Student: Which surface does this 64-residue minibinder cover on its target, a helix-turn-helix transcriptional regulator from Demequina?

The target is: MPPRRTRPRDLGSDWPDRVVDDPAGEVARRIAVALRTATAGLSLRQVAEATGVNYTTVRDVLLGNTFGDSITISRLEIGLGVALWPADFTAAAARRRGVADDAEAP

The starting binder is: MSARELTRWLALEVAEMTKEELENGEPPSMSRREFAEAMASFIGDEEVDRLEAEVMRLFRERGY

Backbone model:
């Protein structure tokens, strides 16, 4: 049964420890992993206070219950002083797509 | 910190947050059912289980 609103955790298994084949799901997984590390030792309330992001949203990003939108990710990064967006992953995924589009023969 | 330790920490934080909401007399941000589902994904820790049971007791006492 697919949910009408797909959650990041639904695109894979063993959230967040197993790589997700879907690139959008894998982006969400990498954000959650980085966020978990950056917030270890803080309460969810402390994270919310530091970032201006509602503590329920912080929880749901960590649990893989929601994709973080750009305003949420921005506020988390700025408030925590860390990079969360997996720039190397998305750049590599974009290059792979570009090569496939251009290449006709091996 | 290992992935298991981070998962345990998150389970404790979700439970502590919910406990605080209930103790302060605020409507909880998760329903009892949603809380149980979230905690079910965190396996096998005596401290987590004990805190979850305490939160479930508070849910029942407060009529949620």
């Amino acid at each position: 049964m697919p949910p009408r609103r797909t959650r990041p955790r639904d695109l894979g298994s063993d959230w967040p420890d197993r790589v997700v084949d879907d690139p959008a799901g894998e982006v969400a997984r990498r954000i959650a992993v980085a966020l978990r590390t950056a917030t270890a030792g803080l309460s969810l309330r402390q994270v919310a206070e530091a970032t201006g992001v509602n503590y329920t949203t912080v929880r749901d990003v960590l649990l893989g219950n929601t994709f973080g939108d750009s305003i949420t990710i921005s506020r988390l990064e700025i408030g925590l002083g860390v990079a969360l967006w997996p720039a190397d992953f998305t750049a590599a995924a974009a290059r792979r797509r570009g090569v496939a589009d251009d290449a006709e023969a091996p | 910190m290992s992935a298991r330790e981070l998962t345990r920490w998150l389970a404790l934080e979700v439970a502590e947050m919910t406990k605080e909401e209930l103790e302060n007399g605020e409507p909880p941000s998760m329903s009892r059912r949603e809380f149980a589902e979230a905690m079910a994904s965190f396996i096998g820790d005596e401290e987590v289980d004990r805190l979850e049971a305490e939160v479930m007791r508070l849910f029942r006492e407060r009529g949620y």

Tutor: A mostly helical patch, where the target's nonpolar A40, L44, L62 and L63 lie among R36, R45, Y55 and R59. The binder covers it mainly with helix 1, helped by loop residues. All structures and binding effects here are computed, not measured.

Student: If the swaps W9K and M30A are made in the first round, does binding suffer?

Tutor: Yes, it is predicted to suffer. W9 in helix 1 rests against target T39 and A40, and loop residue M30 against target R59. The variant has no reliable pose, and this pair alone cannot tell us which swap is responsible. The start remains the current lead.

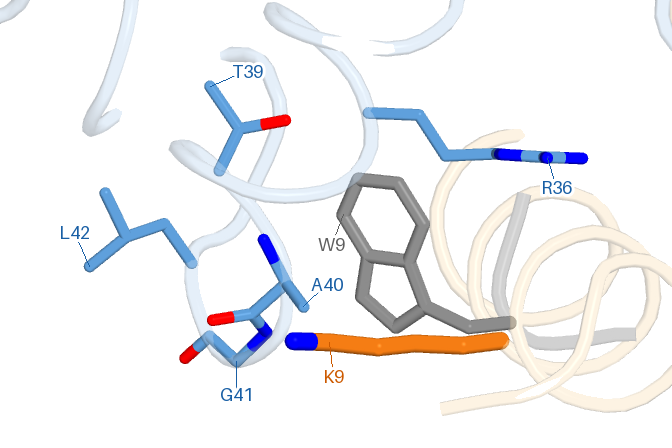
W9K on the earlier pose, with the old side chain gray, the new one orange, and target residues including T39, A40 and L42 blue. Dashes in these pictures mark polar contacts in a single prediction; a bond that most other predictions lack is treated as absent in the text.

Student: Would you expect A3D with E21Q to destabilise the complex?

Tutor: Yes, it is likely destabilised severely. In helix 1, A3 only grazes target D17 and R36, while E21 hydrogen-bonds to target Y55. Neutral glutamine may be a weaker partner for that hydroxyl, but there is no dependable pose to check, and either swap could matter.

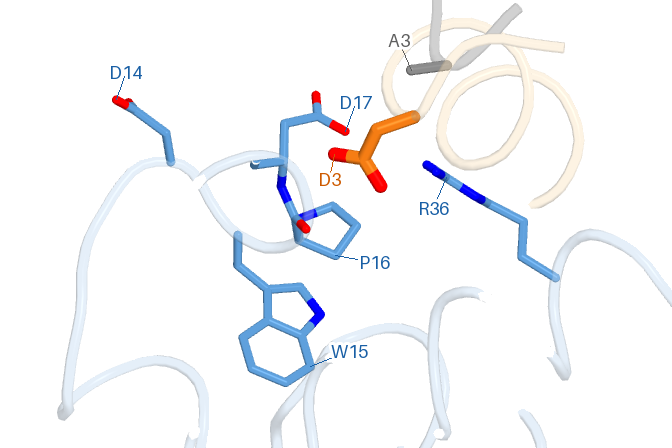
A3D on the earlier pose, near target D17 and R36.

Student: Would L6E with E13F be preferred over the current lead?

Tutor: No, the lead is predicted to bind far better. Binder L6 leans on target R36, and binder E13 lies against target S43 and L44, hydrogen-bonding to the L44 backbone. The variant's placement is uncertain, but a phenylalanine side chain cannot make that bond.

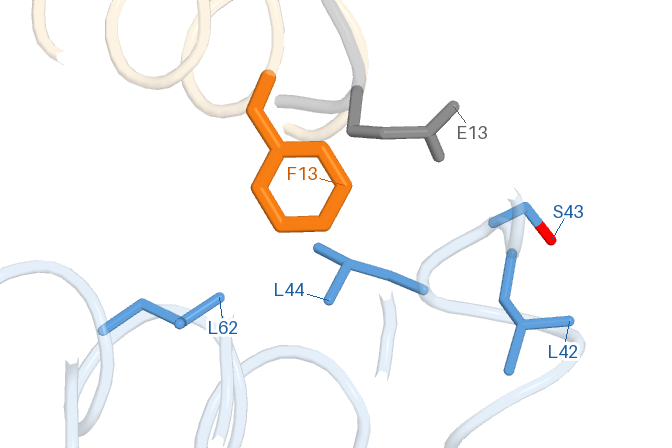
E13F beside target S43 and L44.

Student: What's the effect of E21W with M30Y on binding?

Tutor: Negative, and strongly so in the prediction. Large rings replace the glutamate bonded to target Y55 and the flexible methionine against target R59. They may fit poorly, though no trustworthy pose emerges to show it.

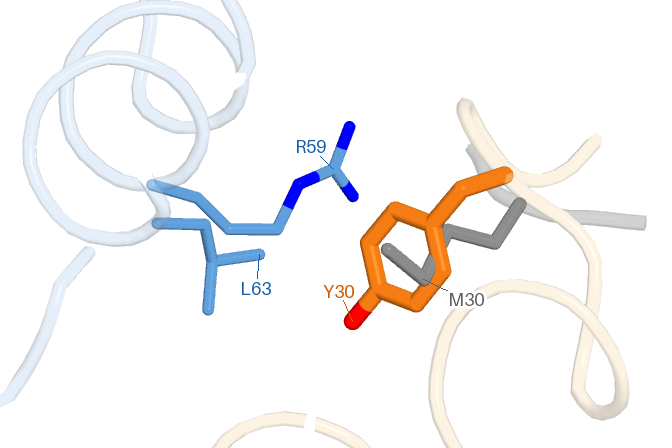
M30Y on the earlier pose, near target R59 and L63.

Student: Is the version with W9K alone a better binder than the current lead?

Tutor: Yes, it is predicted to be far better, and it becomes the lead. Where tryptophan simply rests on target T39 and A40, lysine still touches A40 and hydrogen-bonds to the backbone of T39 and L42. Its amino group probably suits the carbonyls exposed where that target helix ends. This also points to M30A as the harmful swap in the first round.

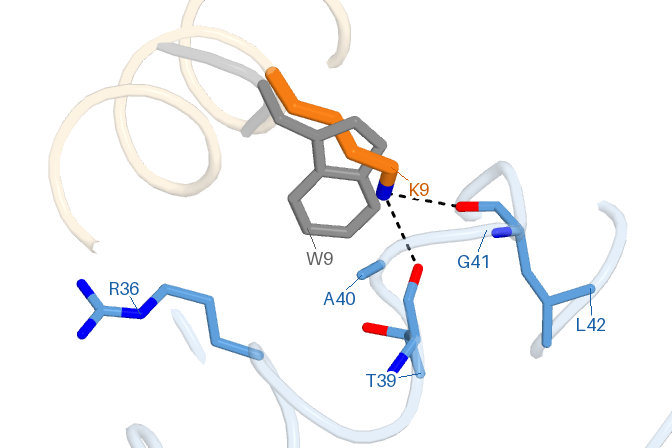
W9K beside target T39, A40 and L42.

Student: With K9 carried forward, is E21M predicted to be the better binder?

Tutor: No, predicted far worse. Methionine still touches target Y55, but the hydrogen bond is gone and the pose shifts. Binder T7 and L10 gain packing, while binder M1 and L6 leave target A40 and binder K9 loses its bond to target T39. The glutamate may help hold helix 1 in register.

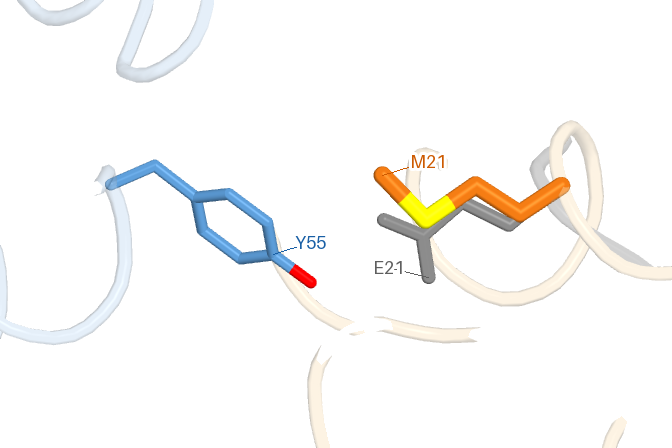
E21M beside target Y55, with the old binder laid onto the new pose.

Student: If L6W and F42W are made, does binding suffer?

Tutor: Yes, modelled binding weakens. Binder W6 keeps target R36 but trades A40 for L62. In a binder loop, F42 touches target L63, whereas W42 finds no lasting partner. Binder K9 also loses target T39 and A40, and gains at binder L10 and S29 apparently do not compensate.

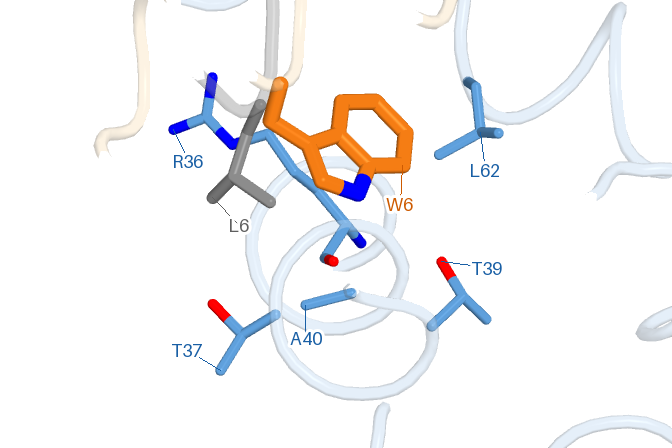
L6W among target R36, A40 and L62.

Student: Would you expect M17F with M30A to destabilise the complex?

Tutor: Yes, it is likely destabilised. M17 in helix 1 sits against target L44, Y55 and R59, and F17 exchanges R59 for R45. Binder A30 also gives up target R59 and only brushes T56. The pose moves, and binder K9 loses its bond to target T39. Uncovering R59 may be the cost, but phenylalanine's own effect is unclear.

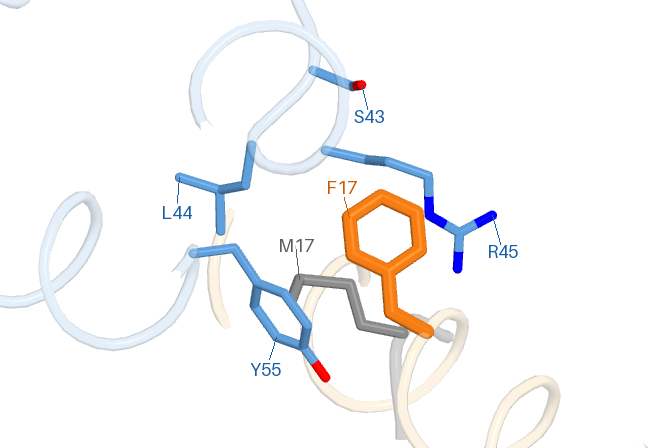
M17F near target L44, R45 and Y55, with the old binder laid onto the new pose.

Student: Would L6A with S29A be preferred over the current lead?

Tutor: No, the lead is expected to bind much better. Binder L6 covers target R36 and A40, and S29 in the binder's loop hydrogen-bonds to target R59. Alanine offers neither leucine's reach nor serine's hydroxyl, which may be why no convincing pose appears.

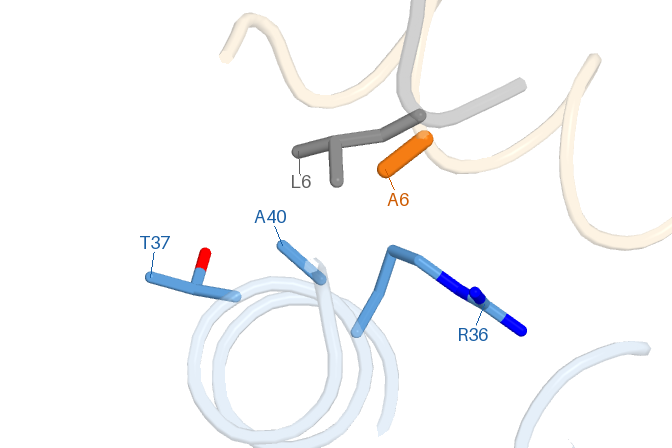
L6A beside target R36 and A40.

Student: What's the effect of K9R with M30A?

Tutor: Negative, by a wide predicted margin, with no settled pose. Arginine's broad tip may fit the backbone of target T39 and L42 less well than lysine's. However, M30A shortens the side chain lying on target R59 and already looks harmful, so arginine cannot be blamed separately.

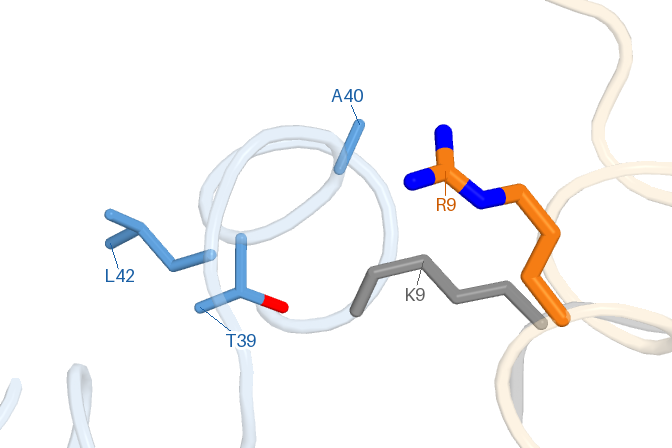
K9R on the earlier pose, near target T39, A40 and L42.

Student: Does the version with L6Q and E13H bind better than the current lead?

Tutor: No, it is computed to be a much poorer binder, and its placement is unresolved. Glutamine puts a polar group where leucine meets target R36 and A40. Histidine may fail to reproduce glutamate's bond to the target's L44 backbone. Either could contribute.

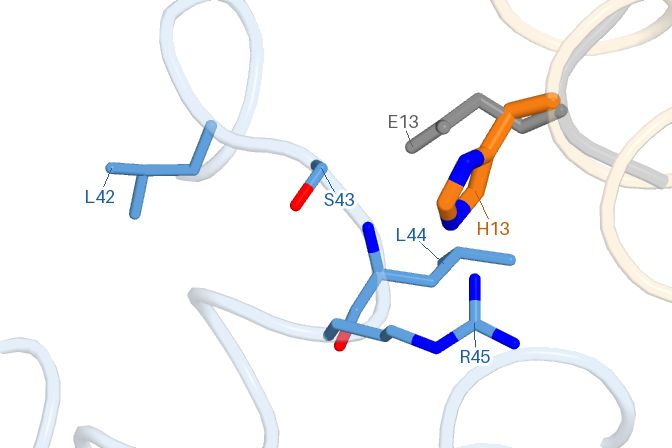
E13H on the earlier pose, near target S43 and L44.

Student: Is E20K predicted to be the better binder in this round?

Tutor: No, predicted far worse. E20 in helix 1 forms a salt bridge with target R45. Lysine reverses the charge, so repulsion is a plausible cause, although the variant cannot be placed reliably.

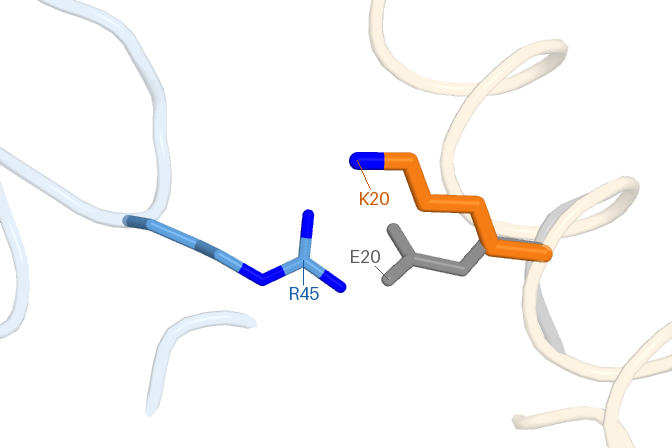
E20K on the earlier pose, beside target R45.

Student: If V14I and M17L are made, does binding suffer?

Tutor: No, it is actually predicted to improve, and both helix 1 swaps join the current lead. I14 keeps valine's contact with target R59 and also reaches L63. L17 keeps target L44 and Y55, exchanging R59 for R45. Binder L10 adds target L44, and binder S29 adds target T56 and a backbone bond to R59, though binder M1 and K9 leave target A40. The branched side chains may fit more snugly, but neither earns the credit alone.

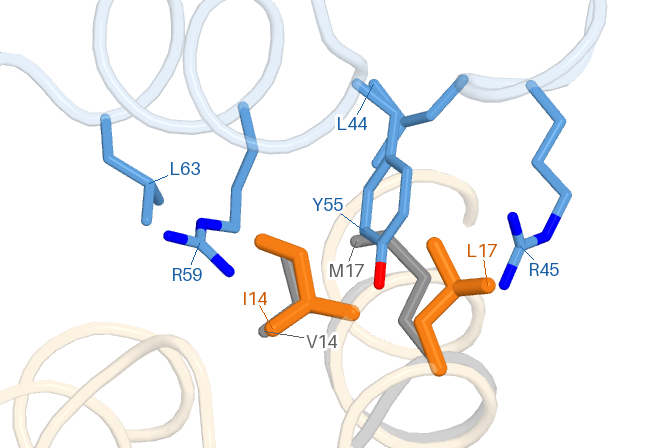
V14I and M17L among target L44, R45, Y55, R59 and L63.

Student: Would you expect E37K to destabilise this complex?

Tutor: Yes, it is likely destabilised greatly. E37 in helix 2 makes a salt bridge with R7 in a target loop. No clear pose emerges for the variant, but lysine would presumably turn that attraction into repulsion.

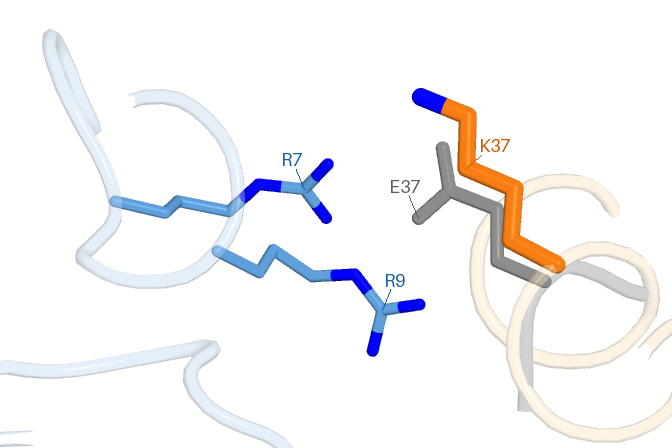
E37K on the earlier pose, near target R7 and R9.

Student: Would E13R be preferred over the current lead?

Tutor: No, the lead binds far better in the prediction. Glutamate nestles against target S43 and L44 and accepts a hydrogen bond from the L44 backbone. Arginine's side chain is a donor, which may explain why the variant lacks a credible pose. It also fits the earlier rounds with phenylalanine and histidine here.

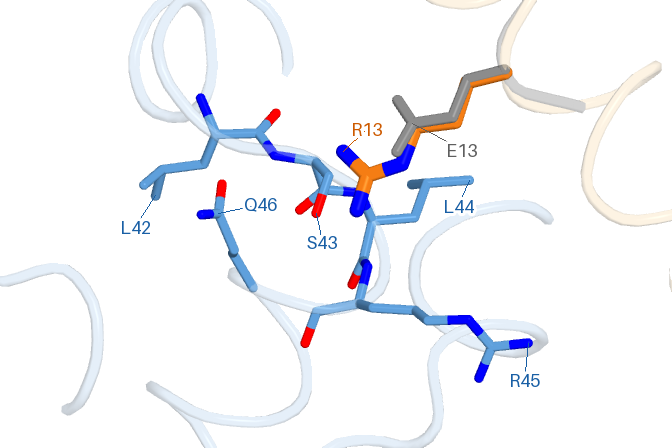
E13R on the earlier pose, near target S43, L44 and R45.

Student: What's the effect of K9E with L10W?

Tutor: Negative, with a large predicted loss. Binder K9 bonds to the backbone of target T39 and L42, whereas E9, unable to donate to carbonyls, holds no stable contact. Binder W10 keeps target L62 but trades L44 for P16 and R36, and binder L6 loses target A40. Both charge and bulk may matter.

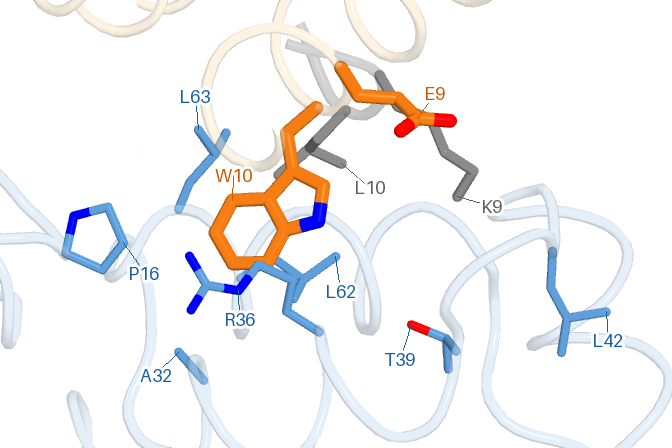
K9E and L10W among target P16, R36, T39, L42 and L62.

Student: Is the version with A3D and T7S a better binder than the current lead?

Tutor: Yes, it is modelled as the better binder, and both swaps are kept. Early in helix 1, A3 hardly reaches target R36, while D3 lies against it and forms a salt bridge. S7 preserves threonine's hydrogen bond to the same arginine. The bridge is a plausible reason, though the swaps are not separated. A3D also appears in the unfavorable pair with E21Q, which casts suspicion on E21Q, albeit in a different background.

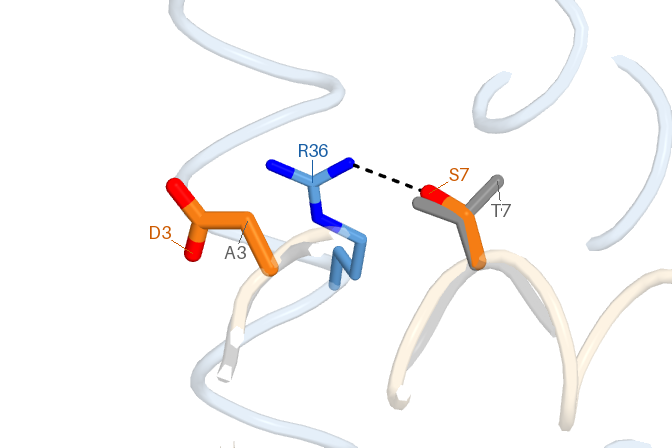
A3D and T7S beside target R36.

Student: Is K9E with A38R predicted to be the better binder?

Tutor: No, predicted far worse, with no well-defined pose. In the current lead, K9 bonds to the backbone of target A40 and L42, and A38 in helix 2 touches target L63. Glutamate cannot replace that donor, and arginine may crowd the small nonpolar contact.

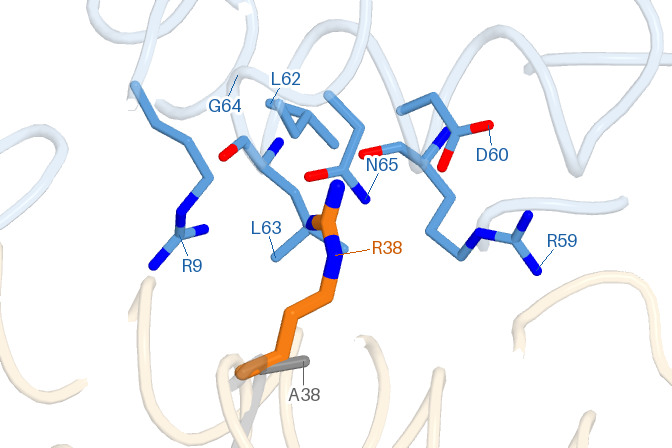
A38R on the earlier pose, near target R59, D60 and L63.

Student: Which design comes out best overall?

Tutor: The one carrying A3D, T7S, W9K, V14I and M17L. It is predicted to bind far better than the start, and its interface is modelled with confidence.

Its sequence is: MSDRELSRKLALEIAELTKEELENGEPPSMSRREFAEAMASFIGDEEVDRLEAEVMRLFRERGY

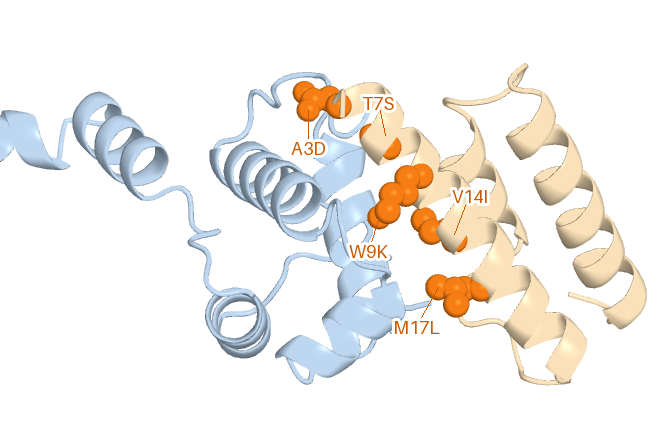
The final complex, with the target pale blue, the binder pale orange and side chains that differ from the start as orange spheres.

Student: What does this target want from a binder?

Tutor: The predictions favor a helix with well-matched hydrogen-bond partners: lysine at binder position 9 for the target backbone around A40 and L42, glutamate at 13 for the target's L44 backbone, and glutamate at 21 for target Y55. They also favor acids facing the target's arginines, with binder E20 at R45, E37 at R7 and, less certainly, D3 at R36.

Nonpolar packing in the preferred design comes from binder L6, L10, I14, L17 and the small A38. Binder S29 and M30 hold target R59 from the loop, and binder S7 offers a hydroxyl to target R36.

The predictions argue against reversing the charge at binder positions 13, 20 or 37, giving up the hydrogen bond at 21, or trimming M30 to alanine. Variants with an acid at 9 or new aromatic rings at the interface also fare poorly, though that evidence comes only from paired swaps.